The binder, an antibody Fv, covers a patch of helices and loops on a putative zinc ribbon domain-containing protein from Methanococcoides. This surface mixes greasy side chains, exposed backbone and many acidic residues. All structures and binding effects here are computed, and none has been measured.

Target sequence: MDMKEFEGMVFCQSCGMPLGKDEDFGTNADGIKNDEYCLYCYQTGKFTQPDITLEEMIEQTSKAIDKEGVMSLEEAKELSQQNIPKLKRWK

Starting design: VH: EVQLVESGGGLVQPGGSLRLSCAASGFTFDEYAMHWVRQAPGKGLEWVASINSYNGRTYYADSVKGRFTISADTSKNTAYLQMNSLRAEDTAVYYCARNNLTGWRRLRNRAEYWGQGTLVTVSS VL: DIQMTQSPSSLSASVGDRVTITCRASQSSFVFVAWYQQKPGKAPKLLIYSSTRLQSGVPSRFSGSRSGTDFTLTISSLQPEDFATYYCQQNKLGDPRLTFGQGTKVEIK

The predicted pose of the binder on its target:
């Protein structure tokens, strides 16, 4: 994947979802927008699924991408397997 | 009901300029990509340019770089294509198209919605 | 650059026929394919997105499939309103371009 064409795009550092509007971002404990995680992964300073494994996140994210009609489940799994392990949460 | 309406086409001489407009209505999402796609007489579809409504980033086909400029006025829900230094090979019907960029949909561009097209003829 | 090779460029068929149209991508990784129908004097209409998914309001006789770098549009039983030109369109993840195939004209036999 050539990331130069994604320069300036922000990705959730837990699930990899691209973030745009402030409403896409999660929140810190003080309610202020968190700059690294999406609203689905991070709320009020905590991960919403603190015990989820890397493999479970890959599977969950692949299904979400497929459900949105972005790409096939097989393609979504390949993308998630390639990219999610590199995100801050999973390093 | 969603709708895209192109305007501004017409006859222009080589080297001339023209500005196309694409007015959008009926859309409920506020982050989107707008595309211009052209079709020369008897030919297939050719992508020309795209703009992201949220961050303003623009992309151009090599055949139009330096000559065409895509822009958007989100307050008017309208995209524009400024075409300068026009050539005979730019003669085509110009369609505008649009897709939703919410969430995971930012990962791909496609032409979900299309206007009716506006004809640009570049001829001496 | 990713290039799409669409085949055939034209075909003749009768109402009721099963029709298949193929696009081949030069690369396989993270390629998305959409299929469009265009009738003379009209704008294209999206039929299939994400290679296999049917756009809302499109009849179920249309389907899309993928095998490796080959993407196929199938019309299971051709109807009179299906005589049109069909285009595949792909973009690679991270590539802003909308690369179109050259089109397939489906004509009445």
């Amino acid at each position: 994947m050539d990331m130069k064409e994604f320069e300036g795009m922000v990705f959730c550092q837990s699930c990899g979802m691209p973030l745009g509007k402030d409403e896409d971002f999660g929140t810190n404990a003080d309610g202020i927008k968190n700059d690294e995680y999406c609203l689905y992964c991070y709320q009020t300073g905590k991960f919403t699924q603190p015990d989820i494994t890397l493999e479970e996140m890959i599977e969950q994210t692949s299904k979400a991408i497929d459900k949105e009609g972005v790409m096939s489940l097989e393609e979504a799994k390949e993308l998630s397997q390639q990219n999610i392990p590199k995100l801050k949460r999973w390093k | 009901e969603v709708q895209l309406v192109e305007s501004g086409g017409g006859l222009v001489q080589p080297g001339g300029s023209l500005r196309l407009s694409c007015a959008a209505s009926g859309f409920t999402f506020d982050e989107y990509a707008m595309h211009w796609v052209r079709q020369a007489p008897g030919k297939g579809l050719e992508w020309v340019a795209s703009i992201n409504s949220y961050n303003g980033r623009t992309y151009y086909a090599d055949s139009v770089k330096g000559r065409f400029t895509i822009s958007a006025d989100t307050s008017k829900n309208t995209a524009y294509l400024q075409m300068n230094s026009l050539r005979a090979e730019d003669t085509a019907v110009y369609y505008c198209a649009r897709n939703n960029l919410t969430g995971w949909r930012r990962l791909r561009n496609r032409a979900e919605y299309w206007g009716q097209g506006t004809l640009v003829t570049v001829s001496s | 650059d990713i290039q799409m090779t669409q085949s055939p460029s034209s075909l003749s068929a009768s109402v009721g026929d099963r029709v298949t149209i193929t696009c081949r991508a030069s690369q396989s990784s993270f390629v998305f394919v959409a299929w469009y129908q265009q009738k003379p004097g009209k704008a294209p209409k999206l039929l299939i997105y994400s290679s296999t998914r049917l756009q809302s309001g499109v009849p179920s006789r249309f389907s899309g499939s993928r095998s490796g770098t080959d993407f196929t549009l199938t019309i299971s039983s051709l109807q009179p309103e299906d005589f049109a030109t069909y285009y595949c369109q792909q973009n690679k993840l991270g590539d802003p371009r909308l690369t179109f195939g050259q089109g397939t004209k489906v004509e009445i036999k």

H: and L: mark the binder's heavy and light chains, while target residues have no prefix. Numbering is sequential along each chain.

## Variant 1

Q: What do H:Leu107Lys in CDR-H3 and L:Gly94Leu in CDR-L3 do?

A: They are predicted to impair binding severely. H:Leu107 rests against Pro18, and L:Gly94 skims Glu5 and Phe6. The variant has no reliable pose, so a charge beside proline or crowding at the glycine are only possible causes.

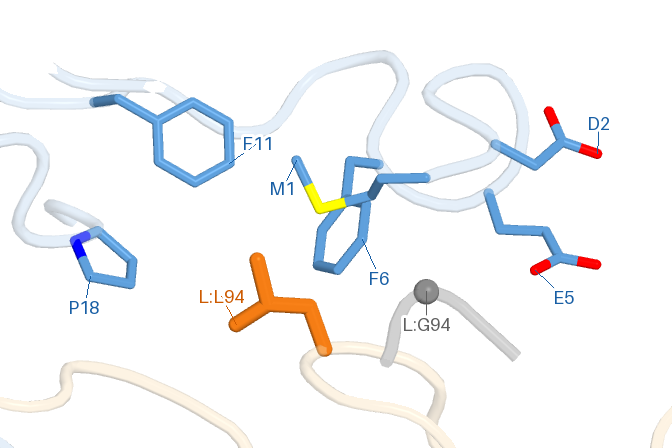
L:Gly94Leu laid onto the earlier design's pose near Glu5 and Phe6, with the old side chain gray, the new orange and target residues blue. Throughout, dashed lines are the polar contacts of just the one model drawn; the text follows the consensus of the predictions, so the two can differ.

## Variant 2

Q: How does H:Leu107Pro fare with L:Phe30Tyr in CDR-L1?

A: The modelled interaction gets far weaker. L:Phe30 lies against Glu78, Leu79 and Gln82. Tyrosine adds a hydroxyl there, while proline may distort CDR-H3, but no trustworthy pose emerges to test either idea.

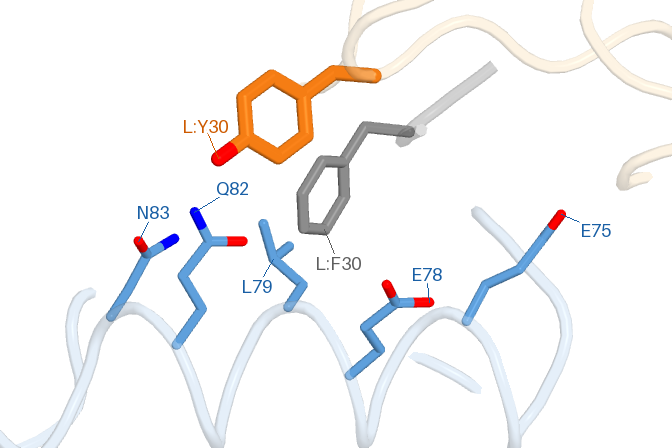
L:Phe30Tyr beside Glu78, Leu79 and Gln82.

## Variant 3

Q: What about H:Gly103Met and H:Arg106Phe, both in CDR-H3?

A: This pair is predicted to be highly damaging. H:Gly103 only grazes Met17 and Pro18, whereas H:Arg106 hydrogen-bonds to the Pro18 backbone and forms a salt bridge with Asp24. Phenylalanine's side chain can do neither, which may explain why the variant cannot be placed confidently.

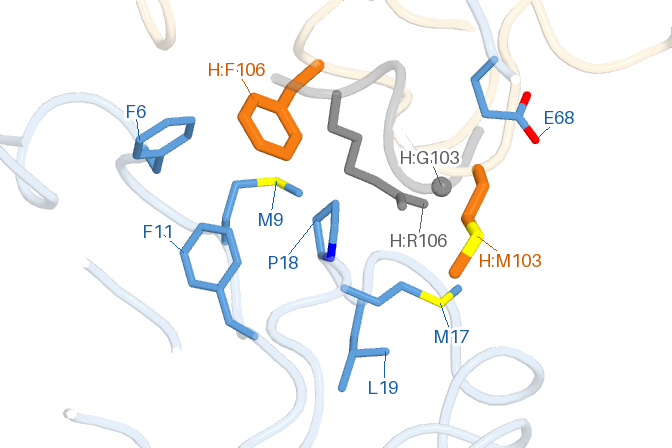
H:Arg106Phe and H:Gly103Met near Met17, Pro18 and Leu19.

## Variant 4

Q: What follows from H:Arg106Asn with L:Val31Lys?

A: The variant is predicted to bind far more weakly. Asparagine is polar but lacks arginine's reach and charge, probably forfeiting the Asp24 bridge. L:Val31 hardly meets Glu75, and the uncertain pose leaves the lysine's role unknown.

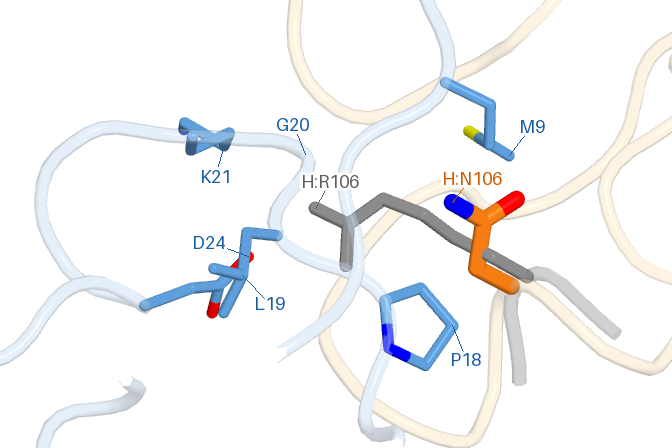
H:Arg106Asn near Pro18, Leu19 and Asp24.

## Variant 5

Q: How do H:Trp104Leu and L:Gly94Tyr affect the design?

A: They are predicted to weaken binding sharply, and no dependable pose results. H:Trp104 spreads across Cys15 through Pro18, plus Thr61, Ile65 and Glu68. Leucine is probably too small to cover that area, and tyrosine may crowd the glycine's site.

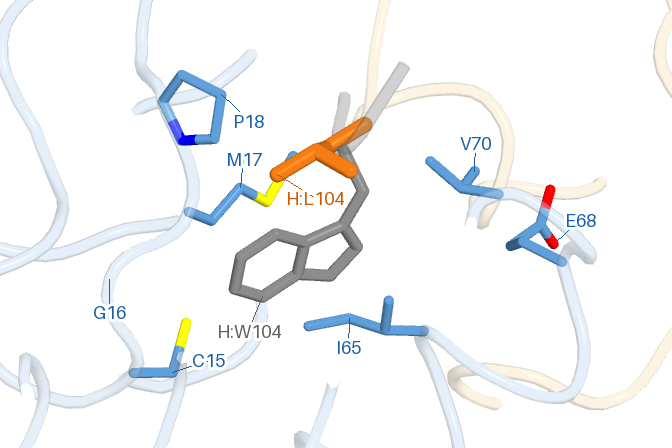
H:Trp104Leu among Cys15, Met17, Pro18 and Ile65.

## Variant 6

Q: What happens with H:Tyr54Trp in CDR-H2 and L:Phe32Val in CDR-L1?

A: The modelled interaction gets stronger, and both mutations carry forward. Tryptophan packs against Met9, giving up tyrosine's contacts with Gly20 and Lys21. Valine mostly withdraws from Met71, which L:Phe30 now touches. These exchanges do not clearly explain the gain.

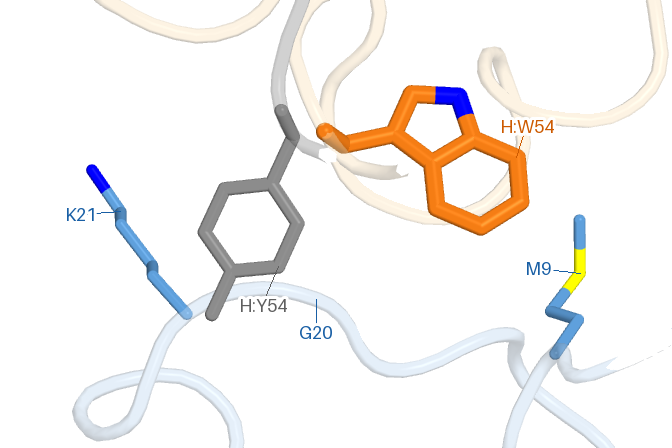
H:Tyr54Trp beside Met9, Gly20 and Lys21.

## Variant 7

Q: And the reversal H:Trp54Tyr, together with H:Arg108Thr?

A: The pair is predicted to improve binding and joins the best design so far. Tyrosine returns from Met9 to Gly20. Threonine only brushes Val70, losing arginine's hydrogen bond to that backbone, but L:Ser50 regains one. That handover may make the long arginine dispensable.

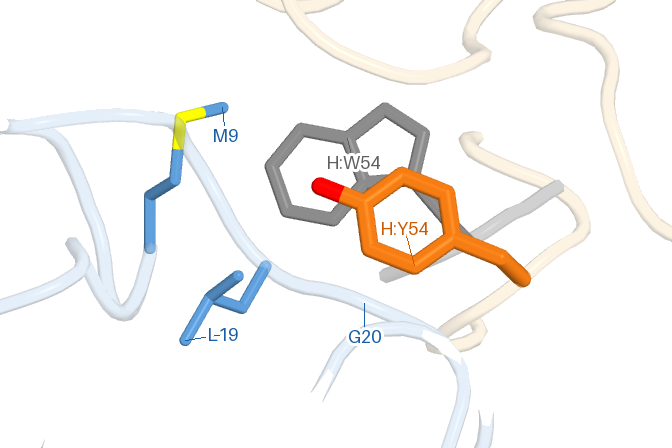
H:Trp54Tyr near Met9 and Gly20.

## Variant 8

Q: What do the small changes H:Thr108Ser and L:Gly94Ala bring?

A: They are predicted to impair binding. Serine, like threonine, scarcely touches Val70, and alanine adds packing against Glu5 and Phe6. However, L:Ser50 loses its hydrogen bonds to the Gly69 and Val70 backbone, a shift that may outweigh the added packing.

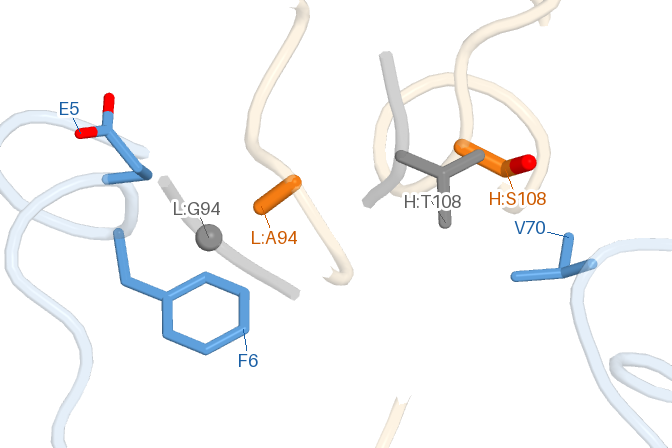
L:Gly94Ala and H:Thr108Ser with Glu5, Phe6 and Val70.

## Variant 9

Q: How does H:Tyr54Phe work out alongside H:Arg106Met?

A: This variant is predicted to bind more weakly. Phenylalanine moves from Gly20 to Met9. Methionine lies along Met9 and Pro18 through Gly20, but loses the Asp24 salt bridge and the Pro18 hydrogen bond. Greasy contact seems a poor substitute for those polar links.

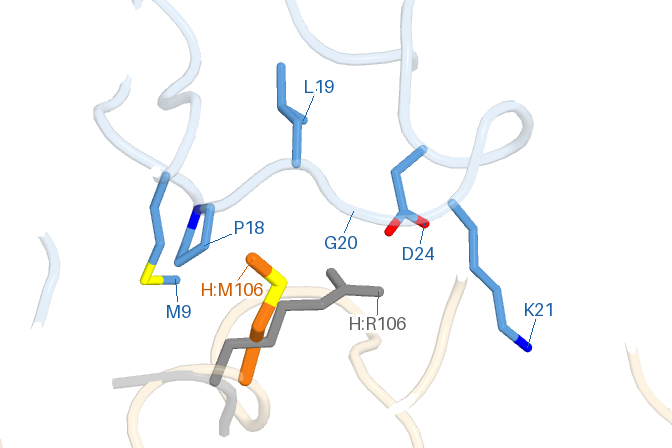
H:Arg106Met near Met9, Pro18 and Asp24.

## Variant 10

Q: What comes of L:Ser29Lys and the reversal L:Val32Phe?

A: Together they are predicted to strengthen binding, and both stay. Serine has no lasting target contact, whereas lysine reaches Glu78 and forms a salt bridge. Phenylalanine restores packing on Met71 that valine barely provides. Either the charge pairing or the hydrophobic cover could account for the gain.

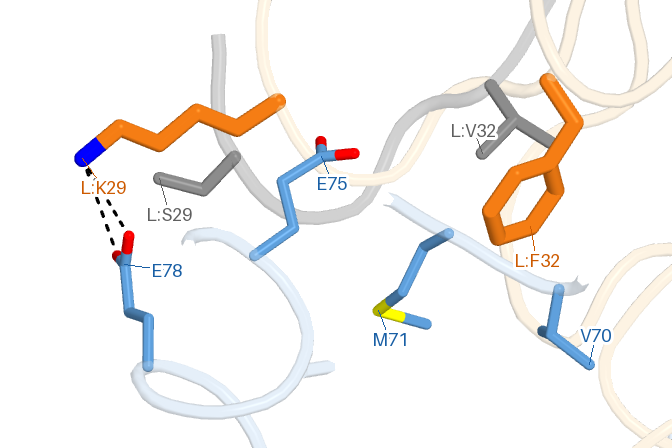
L:Val32Phe and L:Ser29Lys with Met71 and Glu78.

## Variant 11

Q: What if L:Phe32Val is paired with L:Ser50Tyr in CDR-L2?

A: The modelled interaction gets weaker. Valine loses Met71, and tyrosine packs against Gly69 and Val70 in place of serine's hydrogen bonds to their backbone. Since the valine also appears in an earlier improved design, the lost bonds are the likelier cause.

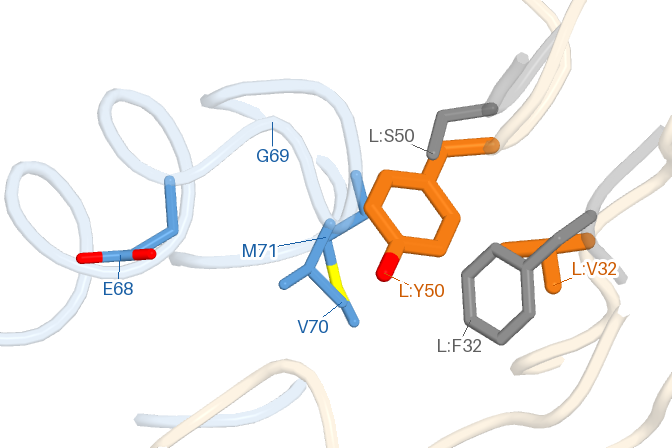
L:Ser50Tyr and L:Phe32Val beside Gly69, Val70 and Met71.

## Variant 12

Q: How do the CDR-H2 neighbours H:Asn52Lys and H:Ser53Pro perform?

A: They are predicted to be advantageous and become part of the best design so far. Neither original residue holds a steady target contact. Lysine now forms a salt bridge with Glu5, while proline stays off the target and may stiffen the loop. H:Glu31 also trades an unfavourable approach to Asp24 for a bridge with Lys21.

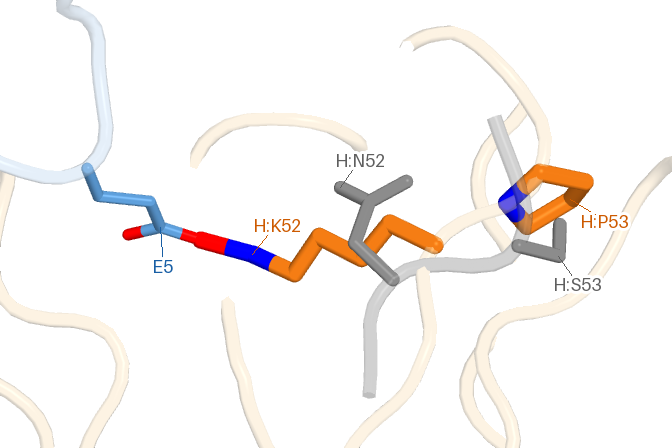
H:Asn52Lys and H:Ser53Pro near Glu5.

## Variant 13

Q: What is the effect of H:Gly103Asn with L:Pro96Lys?

A: They are predicted to be tolerated, leaving binding about unchanged, and are not kept. Asparagine gains packing on Met17, and lysine swaps proline's packing on Glu5 for a hydrogen bond to its backbone. H:Lys52 and H:Asn109 lose their bonds to Glu5, so gains and losses may cancel.

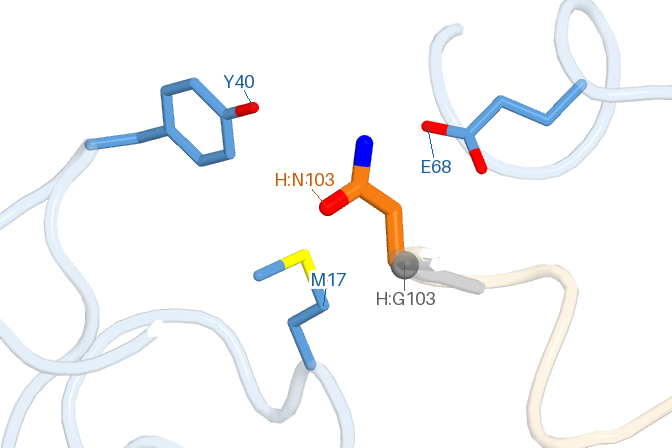
H:Gly103Asn near Met17, Tyr40 and Glu68.

## Variant 14

Q: Where do L:Arg53Asn in CDR-L2 and L:Leu93Val in CDR-L3 lead?

A: The variant is predicted to bind much more weakly. Asparagine gives up arginine's salt bridge with Asp66 and hydrogen bonds to the Asp66 and Met71 backbone. Valine keeps Phe6 and meets Met1, but loses Met3 and Leu79. Both replacements appear too short to preserve the original contacts.

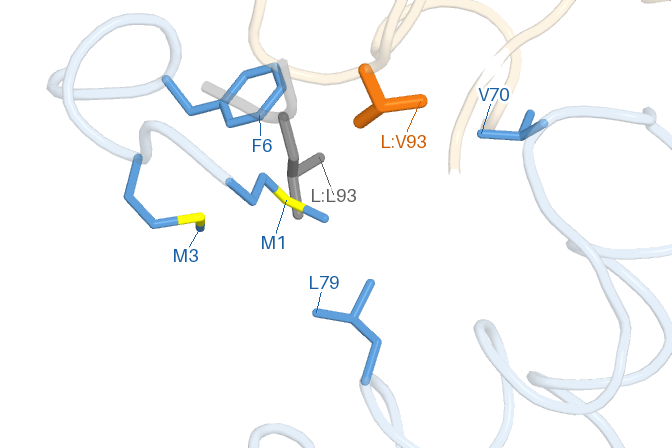
L:Leu93Val among Met1, Met3, Phe6 and Leu79.

## Variant 15

Q: What do H:Trp104Phe and H:Arg106Phe do together?

A: They are predicted to be severely damaging, with no credible pose. A smaller ring probably covers less of tryptophan's broad site around Met17 and Ile65, and phenylalanine cannot replace arginine's bridge to Asp24.

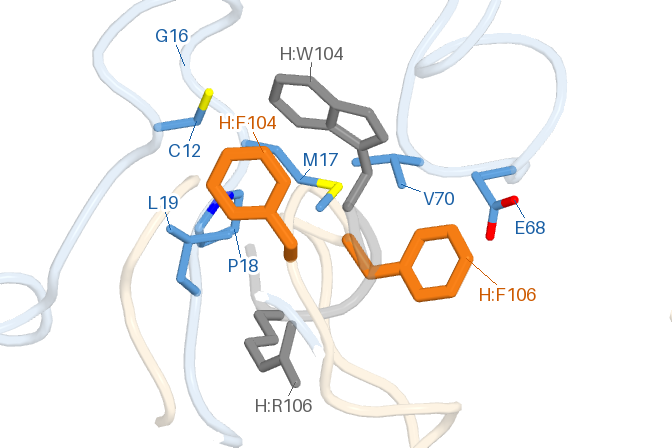
H:Trp104Phe and H:Arg106Phe laid onto the earlier design's pose near Met17, Pro18 and Leu19.

## Variant 16

Q: How does H:Leu107Ile fare with the framework mutation L:Tyr49Glu?

A: The combination is predicted to weaken binding. Isoleucine keeps Phe6 but trades Pro18 for Val70. Glutamate loses tyrosine's packing on Gly69 and brings negative charge toward an already acidic surface. Either change could be responsible.

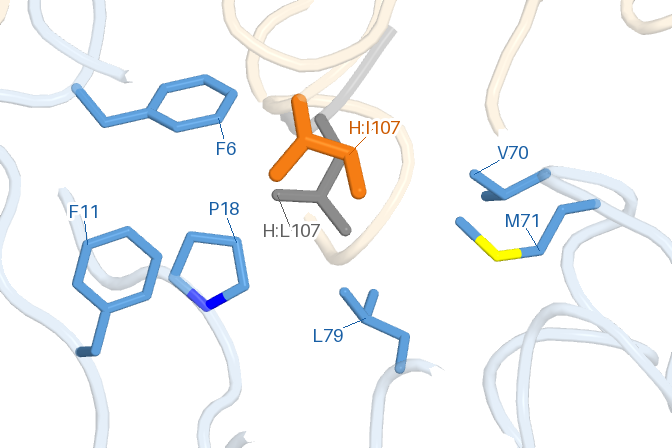
H:Leu107Ile among Phe6, Pro18 and Val70.

## The best design

Variant 12 is the best overall and is predicted to bind far more tightly than the start, with a confidently modelled interface. Its net mutations are H:Asn52Lys, H:Ser53Pro, H:Arg108Thr and L:Ser29Lys.

Final sequence: VH: EVQLVESGGGLVQPGGSLRLSCAASGFTFDEYAMHWVRQAPGKGLEWVASIKPYNGRTYYADSVKGRFTISADTSKNTAYLQMNSLRAEDTAVYYCARNNLTGWRRLTNRAEYWGQGTLVTVSS VL: DIQMTQSPSSLSASVGDRVTITCRASQSKFVFVAWYQQKPGKAPKLLIYSSTRLQSGVPSRFSGSRSGTDFTLTISSLQPEDFATYYCQQNKLGDPRLTFGQGTKVEIK

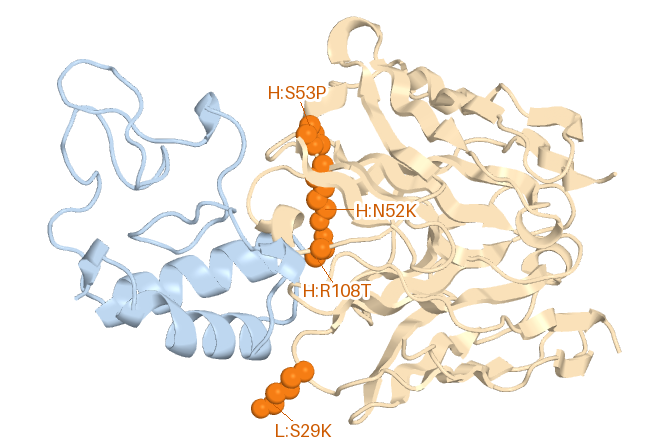
The final complex, with the target pale blue, the binder pale orange and side chains that differ from the start as orange spheres.

## What this target wants

Because mutations come in pairs, each position's role is an inference. The predictions favor a hydrophobic centre: the large ring of H:Trp104 across Cys15 through Pro18 and Ile65, H:Leu107 on Phe6 and Pro18, L:Leu93 reaching Phe6 and Leu79, and L:Phe30 near Met71 and Leu79.

Around it, they favor long, positive side chains that meet the target's acids: H:Arg106 with Asp24, L:Arg53 with Asp66, H:Lys52 with Glu5 and L:Lys29 with Glu78. The exposed backbone at Gly69 and Val70 suits a small hydrogen-bond donor such as L:Ser50.

The predictions argue against shrinking H:Trp104 or L:Leu93, removing the charge of H:Arg106 or L:Arg53, replacing H:Leu107, and enlarging L:Gly94 or L:Ser50. Extra positive charge is not enough in itself, and looks most useful where it reaches an acidic partner without displacing an existing contact.